The target is thiamine biosynthesis protein ThiS from Planctomycetota.

Target sequence: MLSLTINGKKREFAAGLIKATLSSLLDELGINHATIVAEVDGEIIKRQDFDETKLSSGQRIELVRFVGGG

Starting nanobody, numbered sequentially: QWQLVESGGGLVQAGGSLRLSCTASGFTVSTHNMGWYRQTAGNEREWVAWIPSNGILKYADSVKGRFTISRDNAKNTVYLQMNSLKPEDTAVYYCAAIDIDEDTLDYEYYWGQGTPVTVSS

Computed backbone of the complex, before any changes:
């Protein structure tokens, strides 16, 4: 079980995600990677690094949607 | 109200096949990310397969090549075709859907009641 804090809420995810990455989390939630800024434990993660950014329990993730066009 | 109802579980011999169904009401399966999960007694629920509204199907390594997730939009139903079943596939299988607010990114998972599958050796 992967336990994260996402946008201030504690969330638990099923075991079996062998490579739990920021990319896989966003894909599961249906979030278009190009529309958000992601921060993990206070560090902004560049979109090109989403596939390489591994998640572990206890991390804090902040996701903010761009507001440019609506 | 959003509801998911699983069916198709049962008892099957190893090497056999089952098709699970998940019929949705209150929303359209074609516009939401949906998946199948399973849980054995005394263990955590584990992810099995995922069918996004507009993307690539994904499978857990333990089921790749044996299980196929699909969707019938006319029946508002998602399926899990399970072939070459093994005793270790014995579990309660759950369907899930994700409801996300596009503006706030707040989200909730919705779960069905589960359908039990027993694979005898």
């Amino acid at each position: 079980m992967l336990s994260l804090t996402i946008n201030g809420k504690k969330r638990e995810f099923a075991a079996g995600l062998i490579k739990a990455t920021l990319s896989s989390l966003l894909d599961e939630l249906g979030i278009n990677h190009a529309t958000i800024v992601a921060e993990v434990d206070g560090e902004i993660i560049k979109r090109q690094d989403f596939d390489e950014t591994k998640l572990s329990s206890g991390q804090r993730i902040e996701l903010v949607r761009f507001v440019g066009g609506g | 109200q959003w509801q998911l109802v699983e069916s198709g579980g049962g008892l099957v011999q190893a090497g056999g096949s089952l098709r699970l169904s998940c019929t949705a009401s209150g929303f359209t399966v074609s516009t939401h990310n949906m998946g199948w999960y399973r849980q054995t007694a005394g263990n955590e629920r584990e992810w099995v397969a995922w069918i996004p509204s507009n993307g690539i199907l994904k499978y857990a390594d333990s089921v790749k090549g044996r299980f196929t997730i699909s969707r019938d939009n006319a029946k508002n139903t998602v399926y899990l075709q399970m072939n070459s079943l093994k005793p270790e596939d014995t579990a309660v299988y759950y369907c899930a859907a994700i409801d996300i607010d596009e503006d706030t990114l707040d989200y909730e998972y919705y779960w069905g009641q589960g359908t039990p599958v027993t694979v005898s050796s």

All structures here are predicted, and every binding outcome is computed from them rather than measured.

## Mutant 1

Problem: In the binder's CDR3, L105 lies against target I31, L63 and R65, while Y107 touches target R11 and L29 and makes a backbone hydrogen bond to R11. What do L105F and Y107I do together?

Solution: They are predicted to weaken binding greatly, so the starting nanobody remains the working design. No reliable complex emerges, and either mutation could be responsible.

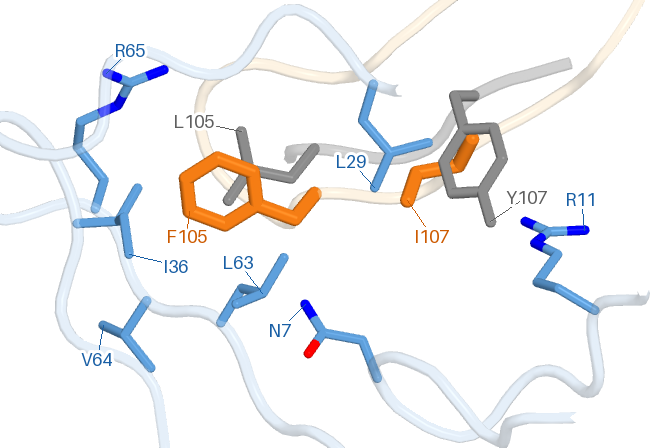
L105F and Y107I near target R11, L29, L63 and R65, with old side chains gray, new ones orange and target residues blue. Only one of the repeated predictions is pictured each time, with dashes for its possible hydrogen bonds; some don't hold up in repeat predictions, and the text doesn't count them.

## Mutant 2

Problem: Binder T31, in CDR1, has no stable target contact, and Y107 rests on target R11 and L29. How does T31S with Y107F fare?

Solution: It comes out ahead in the prediction and becomes the working design. S31 makes no lasting contact, and binder N33 loses its hydrogen bond to the target D27 backbone. F107 keeps the tyrosine's contacts and adds target I6 and F13. A ring without a hydroxyl may suit this hydrophobic patch, though neither mutation is isolated here.

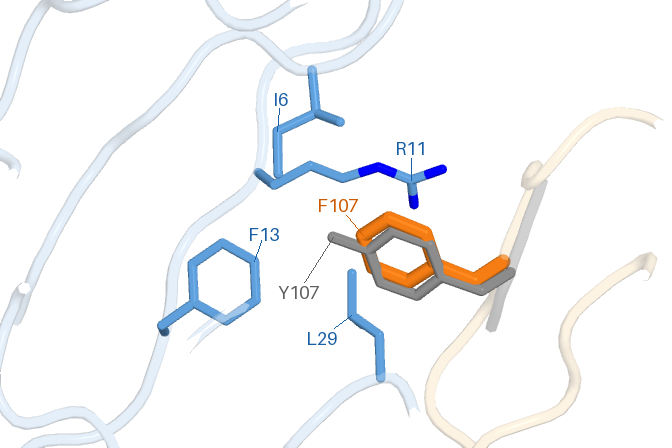
Y107F with target I6, R11, F13 and L29.

## Mutant 3

Problem: Binder L105 now touches target I31, L63, V64 and R65, and F107 touches target I6, R11, F13 and L29. What follows from L105W with F107Y?

Solution: A large predicted loss follows, with no dependable binding mode. Tryptophan may be too bulky for the leucine's site, but the restored hydroxyl could also contribute.

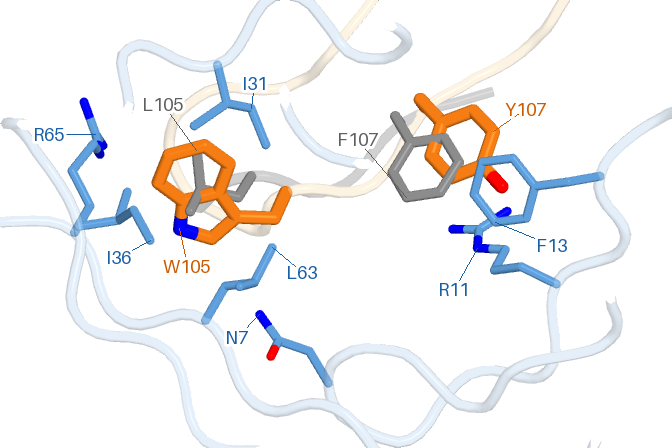
L105W and F107Y with target R11, F13, I31 and L63.

## Mutant 4

Problem: D103, in CDR3, only grazes target R65. Does D103Q matter?

Solution: It is predicted to be neutral, and the working design keeps D103. Glutamine is equally marginal against target R65, suggesting that the charge contributes little in this design.

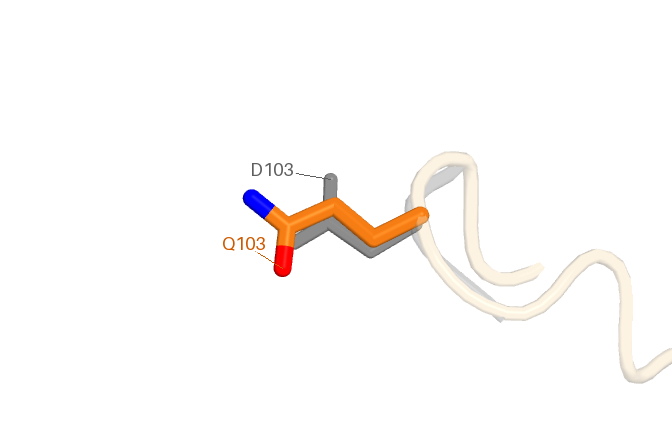
D103Q, with no target residue near enough to draw.

## Mutant 5

Problem: Binder F107 sits among target I6, R11, F13 and L29. What does F107Y do alone?

Solution: It is predicted to weaken binding. Tyrosine adds a hydrogen bond to target R11, and binder N33 regains its bond to target D27, but the ring loses target I6 and F13. This isolates the advantage of phenylalanine, whose nonpolar packing apparently outweighs those bonds.

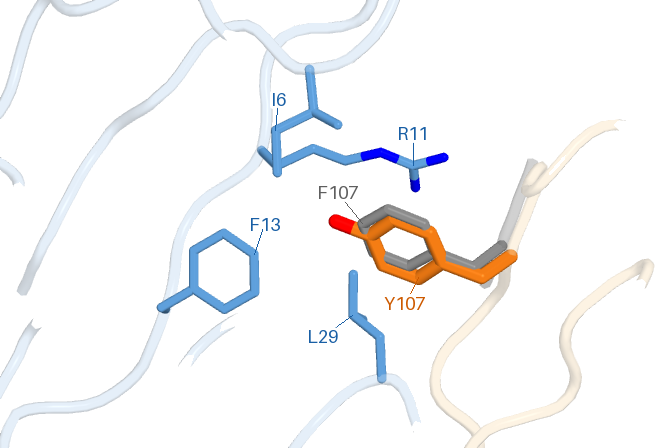
F107Y with target I6, R11, F13 and L29.

## Mutant 6

Problem: F107L puts an aliphatic side chain where the binder's ring meets target I6, R11, F13 and L29. What is the effect?

Solution: The mutant comes out far behind in the prediction and cannot be placed reliably on the target. Hydrophobicity alone seems insufficient without the ring's reach and flat shape.

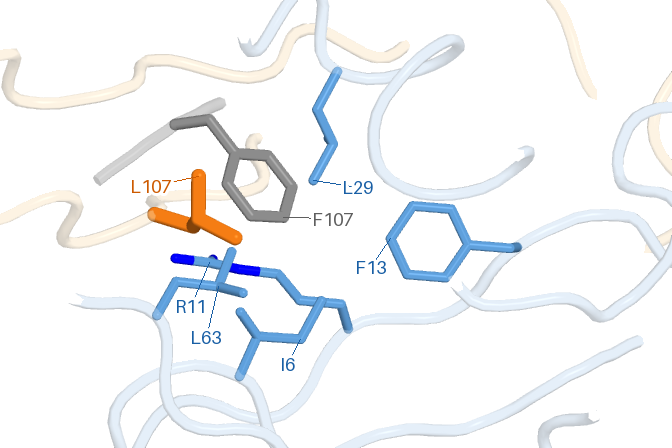
F107L with target I6, R11, F13, L29 and L63.

## Mutant 7

Problem: I98, in CDR3, leans on target helix residues E28 and L29, and binder F107 also touches L29. How do I98L and F107I perform?

Solution: The pair is predicted to be strongly deleterious, leaving no trustworthy interface. Given F107L, losing the ring is a plausible cause, and the effect of I98L itself is unknown.

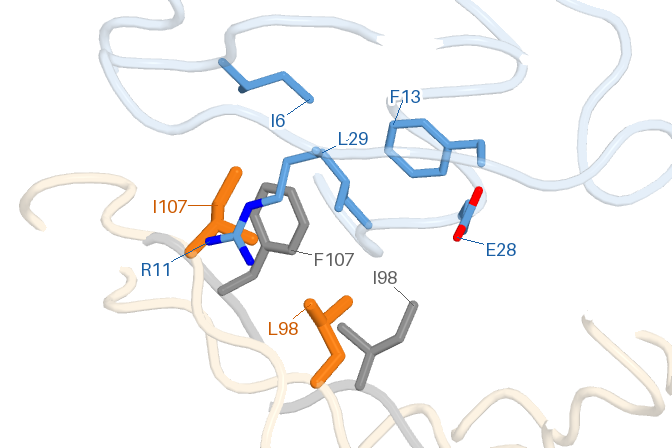
I98L and F107I with target I6, R11, F13, E28 and L29.

## Mutant 8

Problem: Y109, in CDR3, lies against target F13 and hydrogen bonds to target E28. What does Y109N do?

Solution: It brings a large predicted loss, and the binder's placement becomes uncertain. Asparagine can form hydrogen bonds, but is probably too short to replace tyrosine and has no ring to offer target F13.

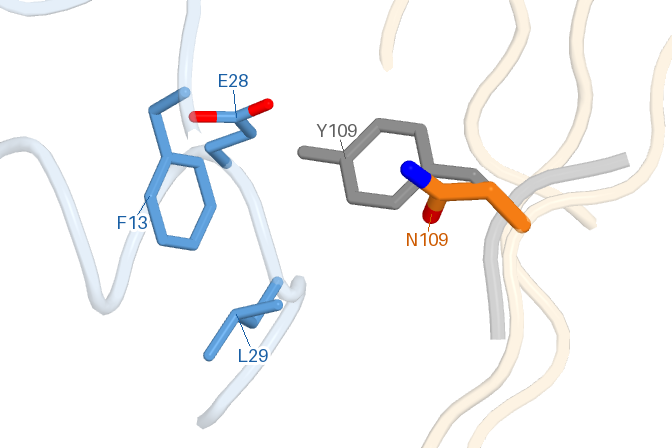
Y109N with target F13, E28 and L29.

## Mutant 9

Problem: Binder I98 contacts the target's acidic E28 and nonpolar L29. What happens with I98K?

Solution: Binding is predicted to weaken sharply, with no credible complex. Although lysine could in principle pair with target E28, burying its charge beside L29 likely costs more.

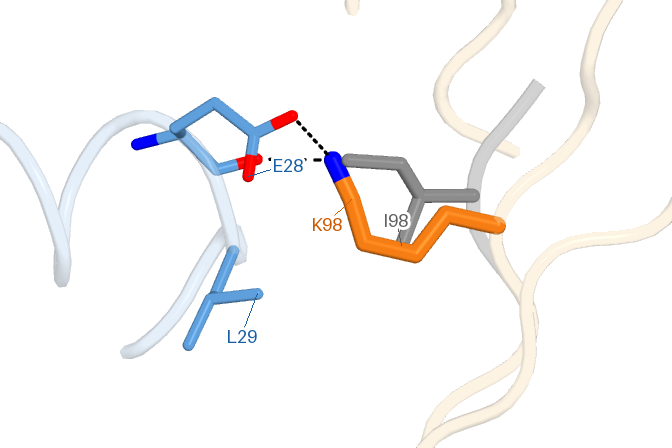
I98K with target E28 and L29.

## Mutant 10

Problem: In CDR3, E102 forms a backbone hydrogen bond and a salt bridge with target R65, while T104 brushes target N7. What do E102D and T104Q do?

Solution: They come out far behind in the prediction. Yet both positions keep their interactions, binder I100 gains target L29, and binder L105 gains target I36. The contacts do not explain this result.

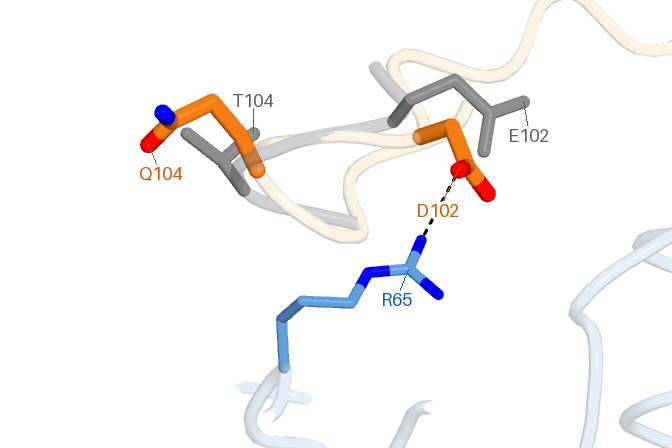
E102D and T104Q with target R65.

## Mutant 11

Problem: Binder L105 covers target I31, L63, V64 and R65, while F107 occupies the patch around target F13. How does L105D with F107Y compare?

Solution: It is predicted to be highly deleterious, and no clear binding mode remains. The loss exceeds that of F107Y alone, suggesting that aspartate suits this largely nonpolar site poorly despite target R65 nearby.

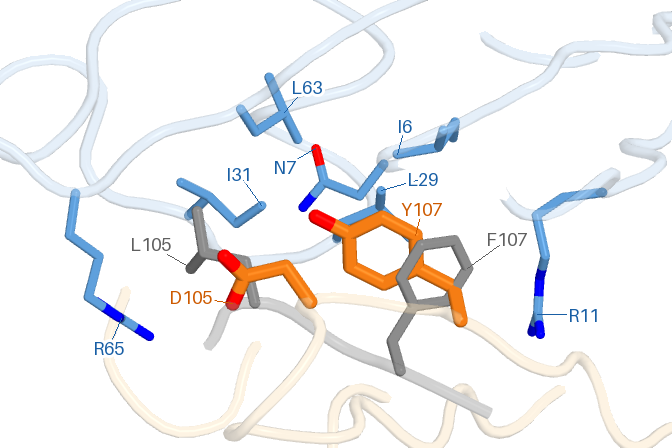
L105D and F107Y with target R11, L29, I31, L63 and R65.

## Mutant 12

Problem: W50, in CDR2, rests against target L17 and E28, and binder E102 pairs with target R65. What results from W50A with E102L?

Solution: The result is a predicted gain, and both mutations enter the working design. A50 makes no persistent contact, while L102 keeps the backbone bond to target R65. Binder D103 takes over the salt bridge, N33 bonds to the target D27 backbone again, and I100 reaches target L29. The loops may settle more favorably, but neither mutation can be credited alone.

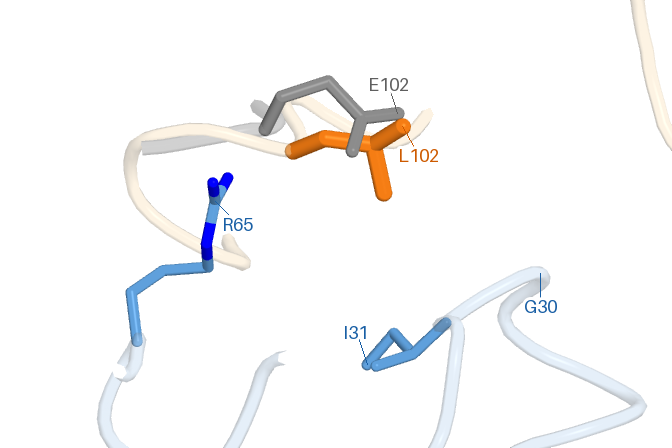
E102L with target G30, I31 and R65.

## Mutant 13

Problem: N33, in CDR1, hydrogen bonds to the target backbone at D27 and E28, and binder Y109 engages target F13 and E28. What do N33Y and Y109H do?

Solution: They are predicted to weaken binding severely, and the modelled complex is unreliable. Tyrosine may crowd the target helix, or histidine may fall short of target E28. The two effects cannot be separated.

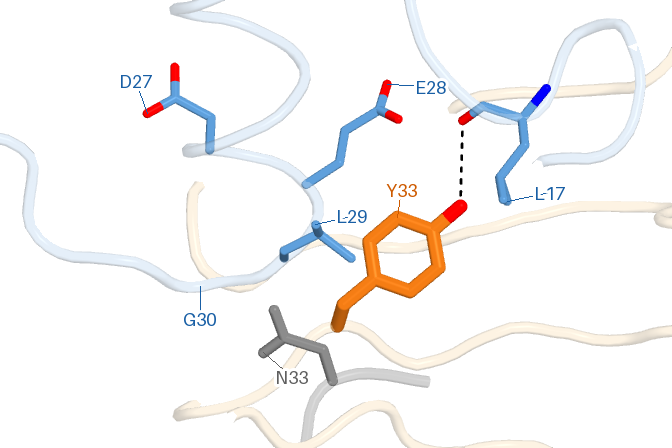
N33Y with target L17, D27, E28, L29 and G30.

## Mutant 14

Problem: Binder Y109 still contacts target F13 and E28. How does Y109N fare with A50 and L102 present?

Solution: Again the predicted loss is large, with no convincing placement. Both backgrounds appear to depend on tyrosine's combination of ring packing and hydrogen bonding.

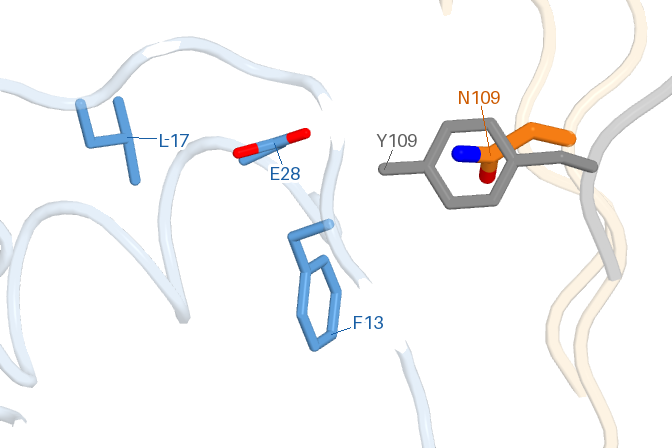
Y109N with target F13, L17 and E28.

## Mutant 15

Problem: Binder F107 still meets target I6, R11, F13 and L29. What does F107Y do in this background?

Solution: It comes out far behind in the prediction, this time without a dependable complex. The hydroxyl again seems ill suited to the patch, though no contacts are available to explain the larger penalty.

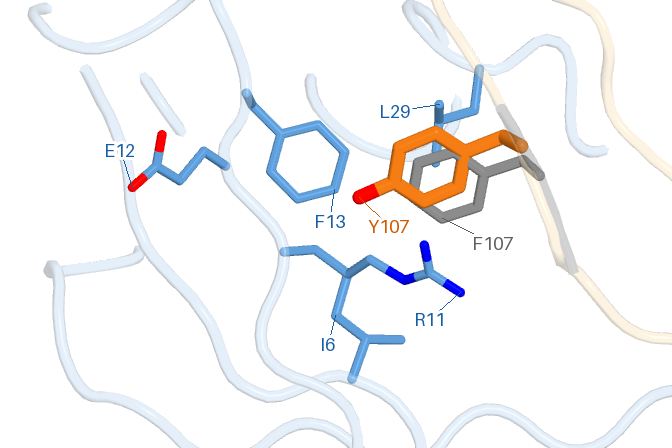
F107Y with target I6, R11, E12, F13 and L29.

## Mutant 16

Problem: I100, in CDR3, makes nonpolar contact with target L29 and I31. What does I100T do?

Solution: It is predicted to strengthen binding and joins the working design. T100 still touches target I31 and now hydrogen bonds to the target L29 backbone. Threonine probably fits because its hydroxyl can satisfy a carbonyl at the helix end while its methyl preserves some packing.

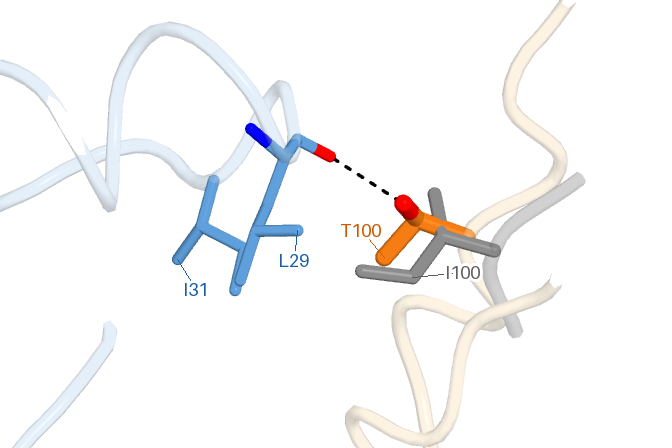
I100T with target L29 and I31.

## What the predictions favor

The best design carries T31S, W50A, I100T, E102L and Y107F. It comes out far ahead of the start in the prediction, with a confidently modelled interface.

Final sequence: QWQLVESGGGLVQAGGSLRLSCTASGFTVSSHNMGWYRQTAGNEREWVAAIPSNGILKYADSVKGRFTISRDNAKNTVYLQMNSLKPEDTAVYYCAAIDTDLDTLDFEYYWGQGTPVTVSS

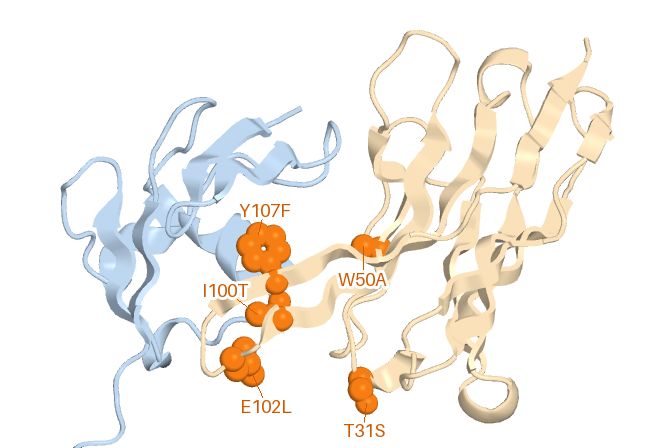
The final complex, with the target pale blue, the binder pale orange and side chains that differ from the start as orange spheres.

The predictions favor a CDR3 that covers the target's nonpolar surface with closely matched shapes: phenylalanine at 107 against target I6, R11, F13 and L29, leucine at 105 against target I31, I36, L63, V64 and R65, and isoleucine at 98 against target L29. Tyrosine at 109 links target F13 and E28, and binder L102 ends up against target I31.

Polar contacts surround this core. Binder N33 and T100 bond to the target helix backbone, D106 forms salt bridges with target K9 and R11, and D103 now makes a backbone hydrogen bond to target R65. The binder's framework residues Y37, E44, R45 and W47 hold the target around M1 and A14 to L17, although they and D106 are untested by mutation.

The predictions tolerate glutamine at binder position 103 and favor replacing W50 and E102 together. They argue against a hydroxyl or an aliphatic side chain at 107, asparagine at 109 and lysine at 98, and, on evidence from paired mutations only, against extra bulk or negative charge at 105.